The target is an OmpR/PhoB-type domain-containing protein from Chloroflexota.

Target sequence: MNINELDLLQSLMQQLGAVIAYSRLKQKAWGDTVVTDAAVHMAIRRLHKKLNCSNRKVRLIRDHRGIGYSLSIP

Starting nanobody, numbered sequentially along the chain: QVQLVETGGGLVQPGGSLRLSCTASGFTSSFRLLTWYRQAPGKQRELVAVILYSSGITNYTDSVRGRFTISRDNTKNMVYLQMNSLKPEDTAVYYCNVWGSDSWGQGTQVTVSS

Here is the predicted structure of the unmutated complex.
């Protein structure tokens, strides 16, 4: 797991179940580096693949399109 | 195959403490989320605490925040739940689990009663 993926996971876990805005995730994981929403989406996709390697029907990380991401552990 | 063994449960008075242990073997990924759940009679199993095994990042359900602490020892494949200031509503069978696993242990009974 690279440092950006770890910071994203930390942010999502600190507010488990809450939707964290893309801008907040960018700030937490990339700091002062300007990145696109696409960069966030790709990092979340890589993180989700690392967390969820089985044929589970439930997604841990949900995209709230246009808003942000949430992490839920059922 | 993931194998889970919970220990450390028992009978304790309100305000008391217990430390639960979970031996988790048979998983190979450091990115695993390890959890404690509990199930009281007649209720659905509920999440209590979660830890990211590789980094030690944690979270808790609101009813136990500040009273319970999840931790791990990567060198021993051990996950712990330190339970302080126990209340009767904490009475349940406690289970540890590895996210993405179909395996469950037998659990360990915690009973908080005067």
């Amino acid at each position: 797991m690279n440092i950006n993926e770890l910071d994203l996971l930390q942010s999502l876990m600190q507010q488990l179940g809450a939707v964290i805005a893309y801008s907040r995730l960018k700030q937490k994981a990339w700091g002062d580096t300007v990145v696109t929403d696409a960069a966030v989406h790709m990092a979340i996709r890589r993180l989700h693949k690392k967390l969820n390697c089985s044929n589970r029907k439930v997604r841990l990380i949900r995209d709230h399109r246009g808003i942000g991401y949430s992490l839920s552990i059922p | 195959q993931v194998q889970l063994v919970e220990t450390g449960g028992g009978l304790v008075q309100p305000g008391g403490s217990l430390r639960l242990s979970c031996t988790a073997s048979g998983f190979t990924s450091s990115f695993r989320l390890l959890t404690w759940y509990r199930q009281a009679p007649g209720k659905q199993r509920e999440l209590v605490a979660v830890i990211l095994y590789s980094s030690g990042i944690t979270n808790y359900t609101d009813s136990v925040r500040g009273r319970f602490t999840i931790s791990r020892d990567n060198t021993k494949n051990m996950v712990y739940l330190q339970m302080n200031s126990l209340k009767p509503e904490d009475t349940a069978v406690y289970y540890c689990n590895v996210w993405g696993s179909d395996s469950w242990g037998q659990g360990t009974q915690v009973t908080v009663s005067s």

All structures and effects on binding described here come from computational prediction, not from measurement.

## Round 1

R32I/L33Y/T58S is predicted to weaken binding relative to the starting design, which remains the running best. Binder L33, in CDR1, packs against target M13 and L51, while binder R32 and T58 make little contact. Tyrosine may put a hydroxyl in an unwelcome hydrophobic setting, but the variant has no reliable pose in which to check this.

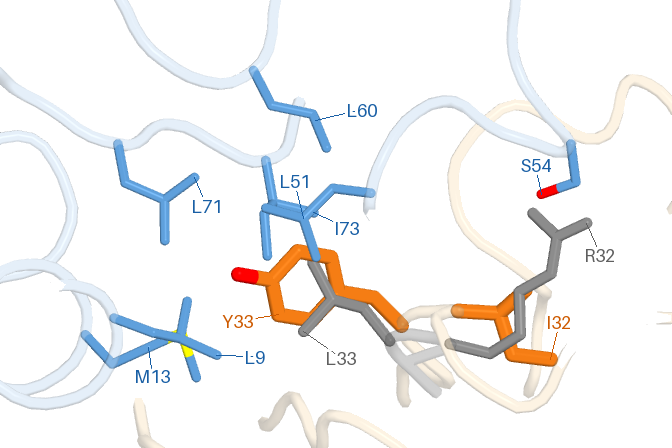
L33Y and R32I near target M13, L51 and I73, with old side chains gray, new ones orange and target residues blue. Here and below, any dashes link polar atoms that lie close in one sampled model; the description keeps to bonds found in a majority of the models.

## Round 2

The predicted effect of T35Y/V50M/N59S/W99L is negative. In the running best, binder V50 rests on target M13 and I73, binder N59 hydrogen-bonds to the target M13 backbone, and binder W99 covers target L60 and P74. All three contacts are altered at once, and the variant's placement is uncertain, so no single edit can be blamed.

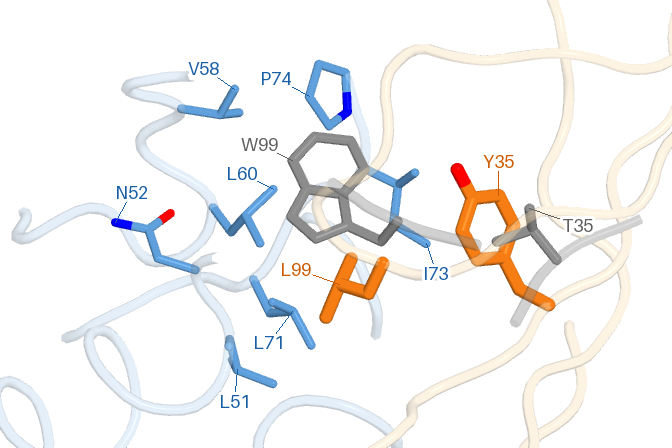
W99L and T35Y near target L60, I73 and P74.

## Round 3

F31P/L33Y/L52F/W99Y is predicted to impair binding severely. Binder F31 packs against target M1 and K50, and binder L52, in CDR2, against target L9. Proline restricts the backbone, and rings in place of both leucines could crowd the target's helices, though no dependable complex emerges to show it.

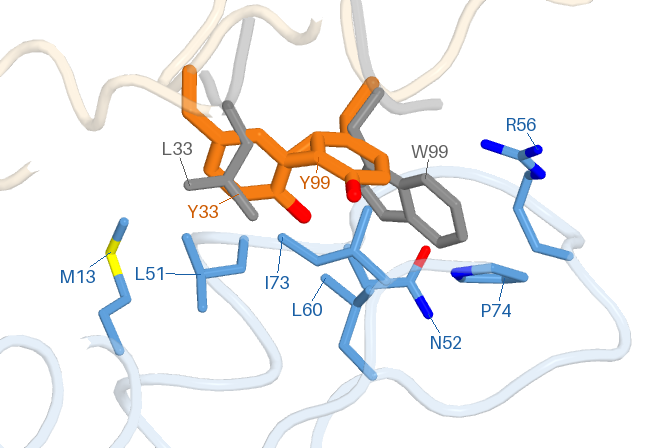
W99Y and L33Y, overlaid on the earlier pose, near target M13, L51 and P74.

## Round 4

F31A/V50S/N59H is predicted to be very harmful, and leaves the pose unresolved. Alanine and serine offer less hydrophobic surface than the binder's F31 and V50, which may loosen the packing at target M1, K50, M13 and I73. Histidine might also miss the hydrogen bond that binder N59 makes.

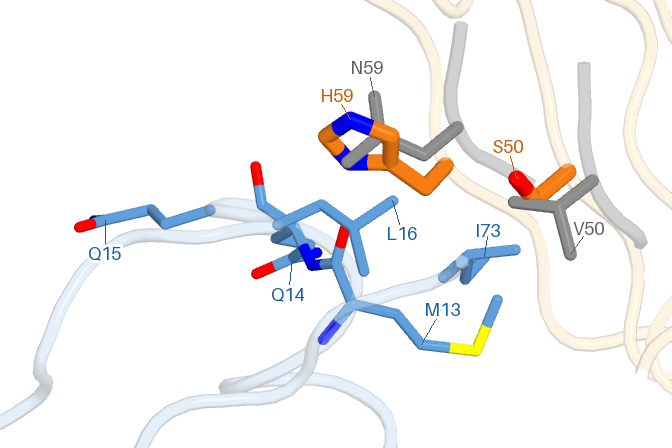
N59H and V50S near target M13, L16 and I73.

## Round 5

R32I/L33W/I57H/S101R is predicted to weaken binding greatly. Binder I57 lies against target Q10 and M13, whereas binder R32 and S101 have no stable partners. A polar ring at 57 or the bulk of tryptophan at 33 could disturb packing around target M13, but the new contacts cannot be established.

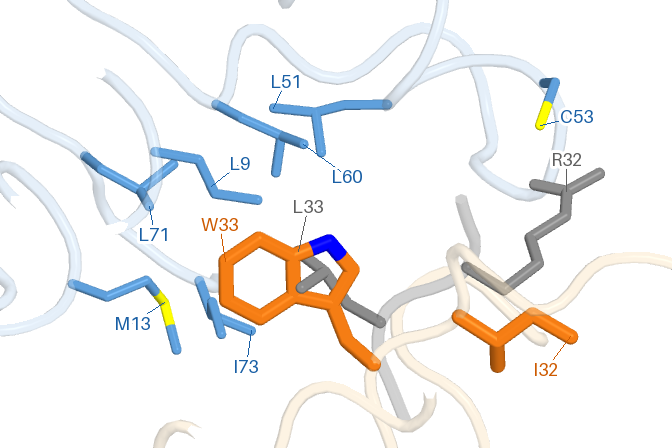
L33W and R32I near target L9, M13 and L51.

## Round 6

For L33W/L52Y/G100Y, the predicted effect is strongly negative. Binder G100, in CDR3, has no lasting contact, but the two leucines meet target L9, M13 and L51. Enlarging both may hold the surfaces apart, which would be consistent with the lack of a credible pose.

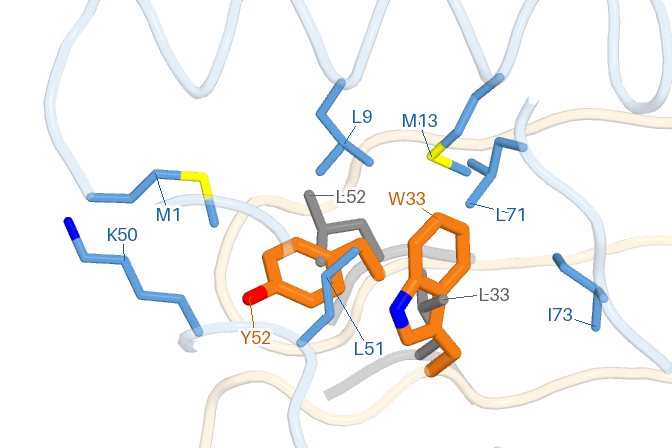
L33W and L52Y near target L9, M13 and L51.

## Round 7

L33F/L52I/G100P is predicted to impair binding, and the variant cannot be placed reliably. The edits facing target L9, M13 and L51 preserve hydrophobicity, so shape or backbone freedom may be the issue. Isoleucine branches closer to the backbone than leucine does, and proline stiffens a position where glycine allowed flexibility.

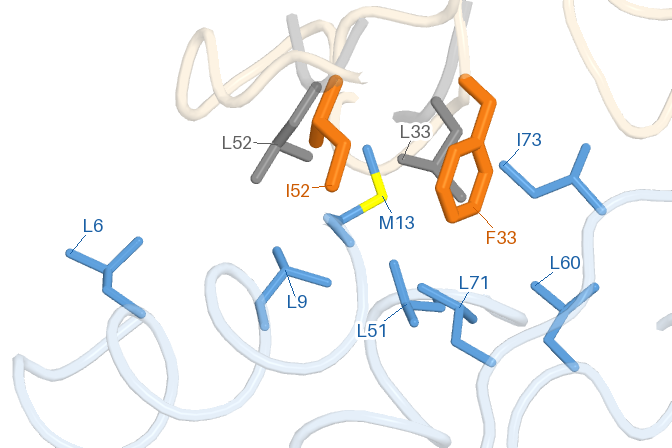
L33F and L52I near target L9, M13 and L51.

## Round 8

F31E/L33I/I57L/N59L is predicted to be harmful. Leucine at binder position 59 has no amide to offer the target M13 backbone, and glutamate replaces a hydrophobic contact at target M1 and K50 with a charge. Either could matter, but the modelled complex is too uncertain to decide.

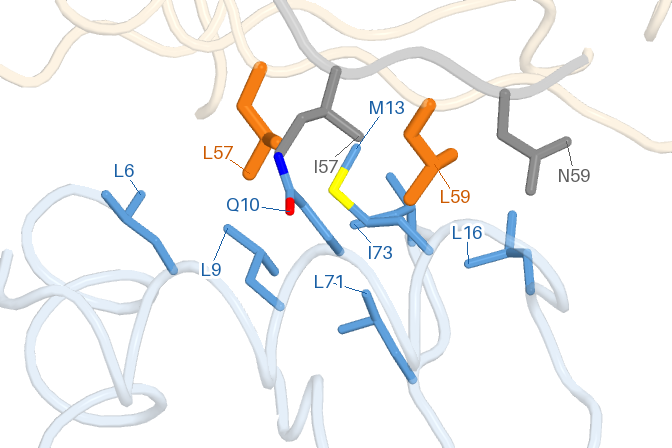
N59L and I57L near target Q10, M13 and L16.

## Round 9

F31W/L52K/S55N/S101G is predicted to impair binding substantially. The two binder serines contribute little contact, while binder F31 and L52 both pack against the target. No trustworthy pose results, though placing a charged lysine beside the nonpolar target L9 is a plausible cost.

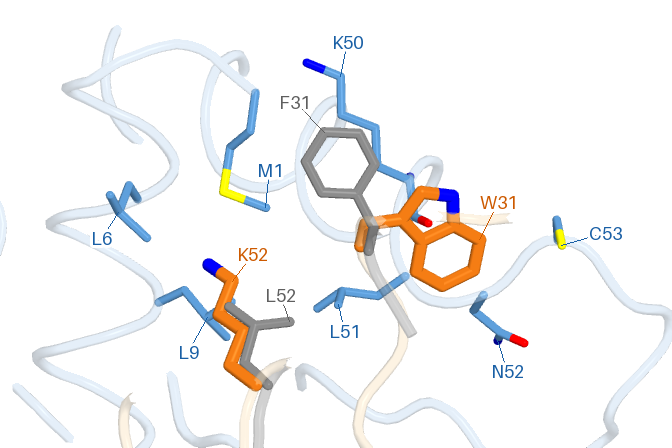
F31W and L52K, overlaid on the earlier pose, near target M1, L9 and K50.

## Round 10

The predicted effect of L52R/S55N/W99L is strongly negative, again without a settled pose. Arginine brings another charge to the position facing target L9, and leucine offers target L60 and P74 less surface than tryptophan does. The starting design is still the running best.

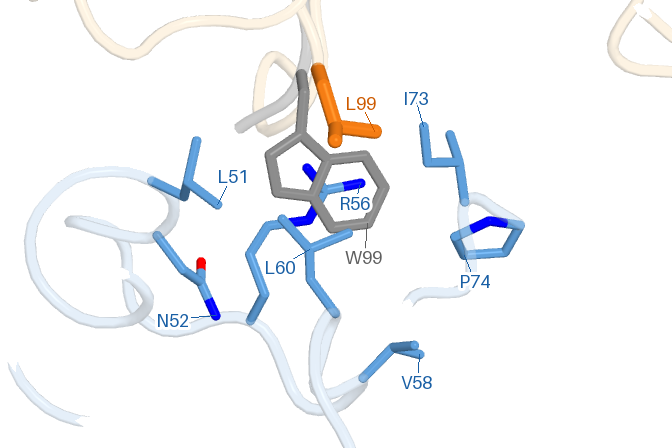
W99L, overlaid on the earlier pose, near target L60, I73 and P74.

## Round 11

R32I/I57V/W99H is predicted to improve binding and becomes the running best. Binder I32 packs against target K50 and L51, where arginine had no stable contact. Isoleucine plausibly suits both the leucine and the hydrocarbon stem of the lysine. Binder V57 keeps target Q10 but gives up M13, and binder H99 keeps target L60 while exchanging P74 for I73.

Unedited residues adjust too. Binder L52 gains target L6 and Q10, and binder S55 hydrogen-bonds to target Q10. Binder F31 loses target M1 and K50, and binder N59 loses target L16. R32I also appeared in rounds 1 and 5, so its value evidently depends on the accompanying edits.

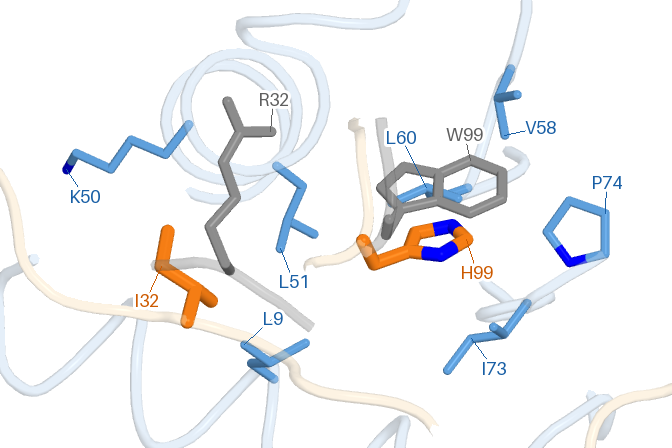
W99H and R32I near target K50, L51, L60 and I73.

## Round 12

L52F/T58S/H99K is predicted to weaken binding sharply against the new running best. Binder L52 now sits among target L6, L9, Q10 and M13, where a rigid ring may not fit. Lysine at 99 also brings a charge toward target L60 and I73. Both explanations are tentative because the variant's position is undetermined.

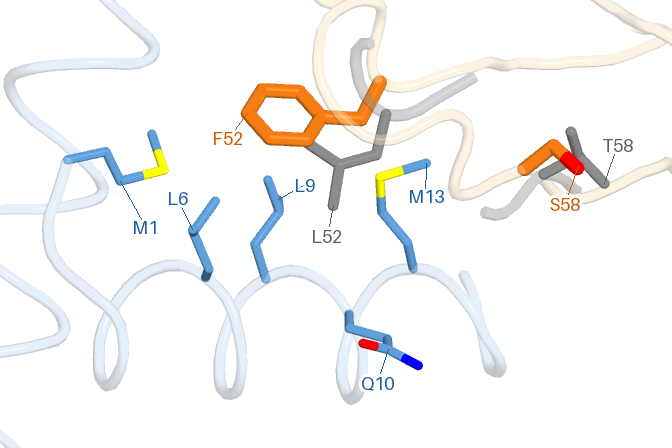
L52F and T58S near target L6, L9, Q10 and M13.

## Round 13

L52F/S54R/G100D is predicted to be very harmful and yields no convincing complex. Binder S54 only grazes target L6, while the backbone of binder G100 hydrogen-bonds to target S54. Aspartate could disturb that bond, although the recurrence of L52F also casts suspicion on the ring.

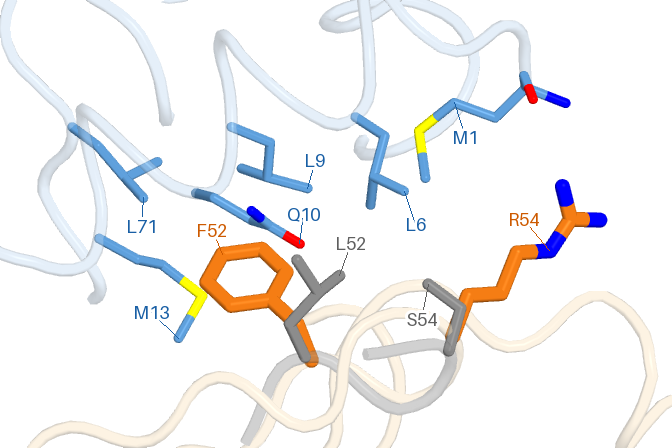
L52F and S54R, overlaid on the earlier pose, near target M1, L6 and L9.

## Round 14

I32L/L52I/N59F is predicted to impair binding heavily. Two edits merely move a side-chain branch, but they do so at binder positions that pack against target K50 and L51 and the helix carrying L9. The third removes the amide that bonds to the target M13 backbone. With the pose in doubt, their shares are unknown.

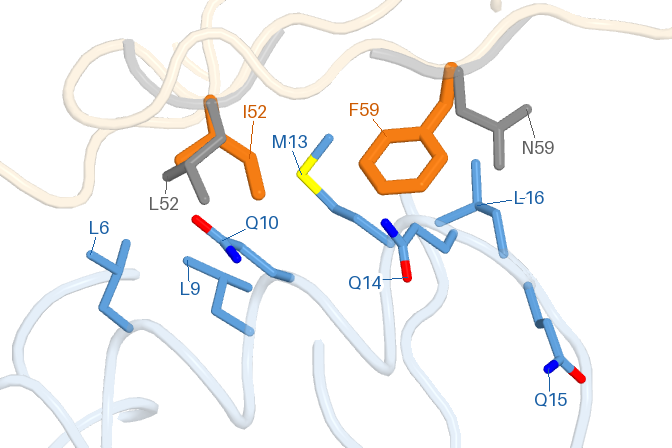
N59F and L52I, overlaid on the earlier pose, near target L9, M13 and Q14.

## Round 15

L33F/S55R/G56P is predicted to strengthen binding, and all three edits join the running best. Binder F33 retains leucine's contacts with target M13 and L51 and extends to L9, L71 and I73, apparently filling a hydrophobic hollow. Binder R55 keeps the hydrogen bond to target Q10, adds a salt bridge to D7 and packs against L6, which binder L52 releases. Arginine's long stem and charged tip suit this mixed surface.

Binder P56, like the glycine before it, makes no stable contact. Credit cannot be divided among the edits, but L33F seems compatible here despite its presence in round 7.

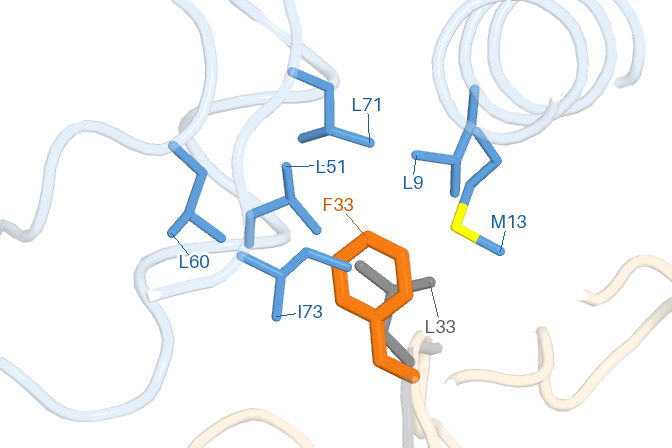
L33F near target L9, M13, L51, L71 and I73.

## Round 16

S29K/S54R/G100Y/D102E is predicted to be helpful and is carried forward as the running best. Each edit lengthens a side chain that previously made little or no contact. Binder K29 reaches target C53, and binder E102 packs against target N55. Binder R54 packs against target L6 and hydrogen-bonds to the backbone of target M1.

Binder Y100 hydrogen-bonds to target S54 through its backbone, so that bond does not explain what the ring adds. The gain may come from broader contact with the target's loops. G100Y and S54R also featured in rounds 6 and 13, respectively, both times alongside a ring at binder position 52.

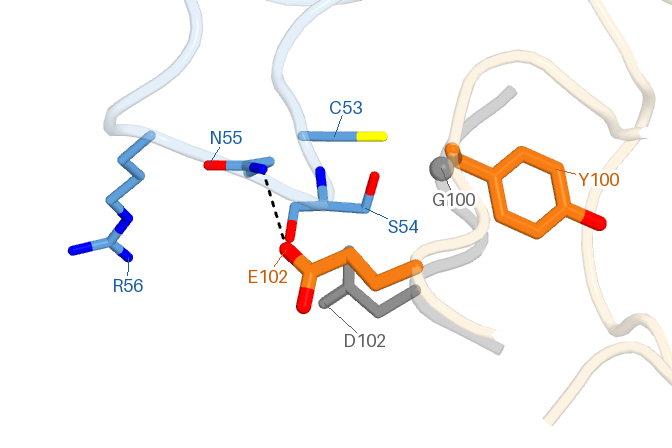
D102E and G100Y near target C53, S54 and N55.

## Round 17

The predicted effect of V50R/I51M/N59L is strongly negative, and no reliable binding arrangement is found. Binder I51 hardly meets the target, but binder N59 now hydrogen-bonds to the backbones of target M13 and Q14, which a leucine side chain cannot do. Arginine is probably also a poor replacement for the binder valine lying against target M13 and I73.

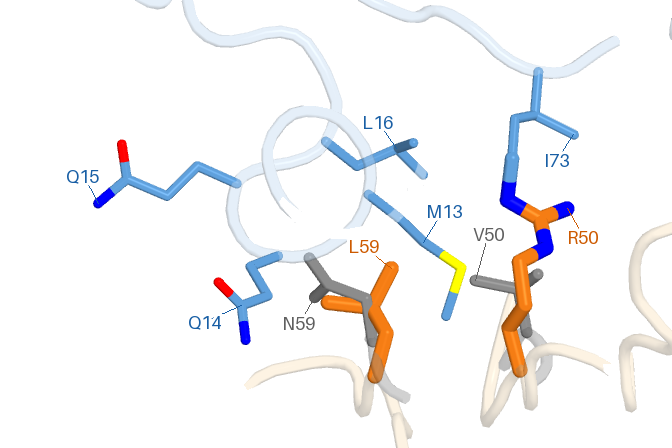
N59L and V50R near target M13, Q14 and I73.

## Round 18

V50I/L52G/E102N is predicted to weaken binding greatly, and the running best stands. Binder I50 keeps target M13 and I73, but G52 only brushes M13, abandoning leucine's packing against target L9 and Q10. Binder N102 loses target N55.

The pose shifts: binder Y100 gains target V58, while binder Y37 loses its packing on target P74 and binder R54 its bond to target M1. The gap left by the leucine is a likely cause, though that edit is not tested alone.

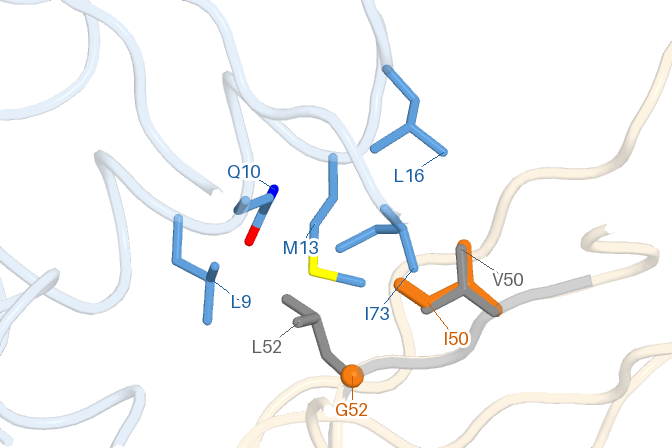
V50I and L52G near target L9, Q10, M13 and I73.

## What the target wants

The best design overall comes from round 16 and combines S29K/R32I/L33F/S54R/S55R/G56P/I57V/W99H/G100Y/D102E. It is predicted to bind much better than the starting design, with a confidently modelled interface.

Final sequence: QVQLVETGGGLVQPGGSLRLSCTASGFTKSFIFLTWYRQAPGKQRELVAVILYRRPVTNYTDSVRGRFTISRDNTKNMVYLQMNSLKPEDTAVYYCNVHYSESWGQGTQVTVSS

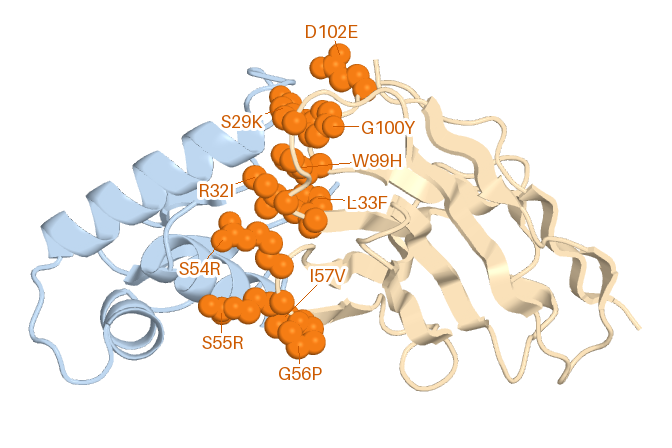
The final complex, with the target pale blue, the binder pale orange and side chains that differ from the start as orange spheres.

The predictions favor a closely fitted hydrophobic center. In the final model, binder I32 meets target M1, K50 and L51, and binder F33 meets target L51, L60 and I73. Binder L47 and V50 also pack on target I73, and binder L52 lies along target L9, Q10 and M13. Smaller residues at binder positions 57 and 99, valine and histidine, suffice against target Q10 and L51, respectively.

Around this center, the predictions favor polar groups with specific partners. Binder N59 bonds to the backbone of target M13 and Q14, binder Y37 to that of target P74, and binder R54 to that of target M1. Binder R55 pairs with target D7 and Q10, while binder K29, Y100 and E102 engage the target loop from C53 to N55.

The predictions argue against replacing binder V50, L52 or N59, placing tyrosine or tryptophan at binder position 33, or introducing charges into the hydrophobic center. Because every variant combines several edits, these preferences are inferences from recurring patterns, and they may depend on the surrounding sequence.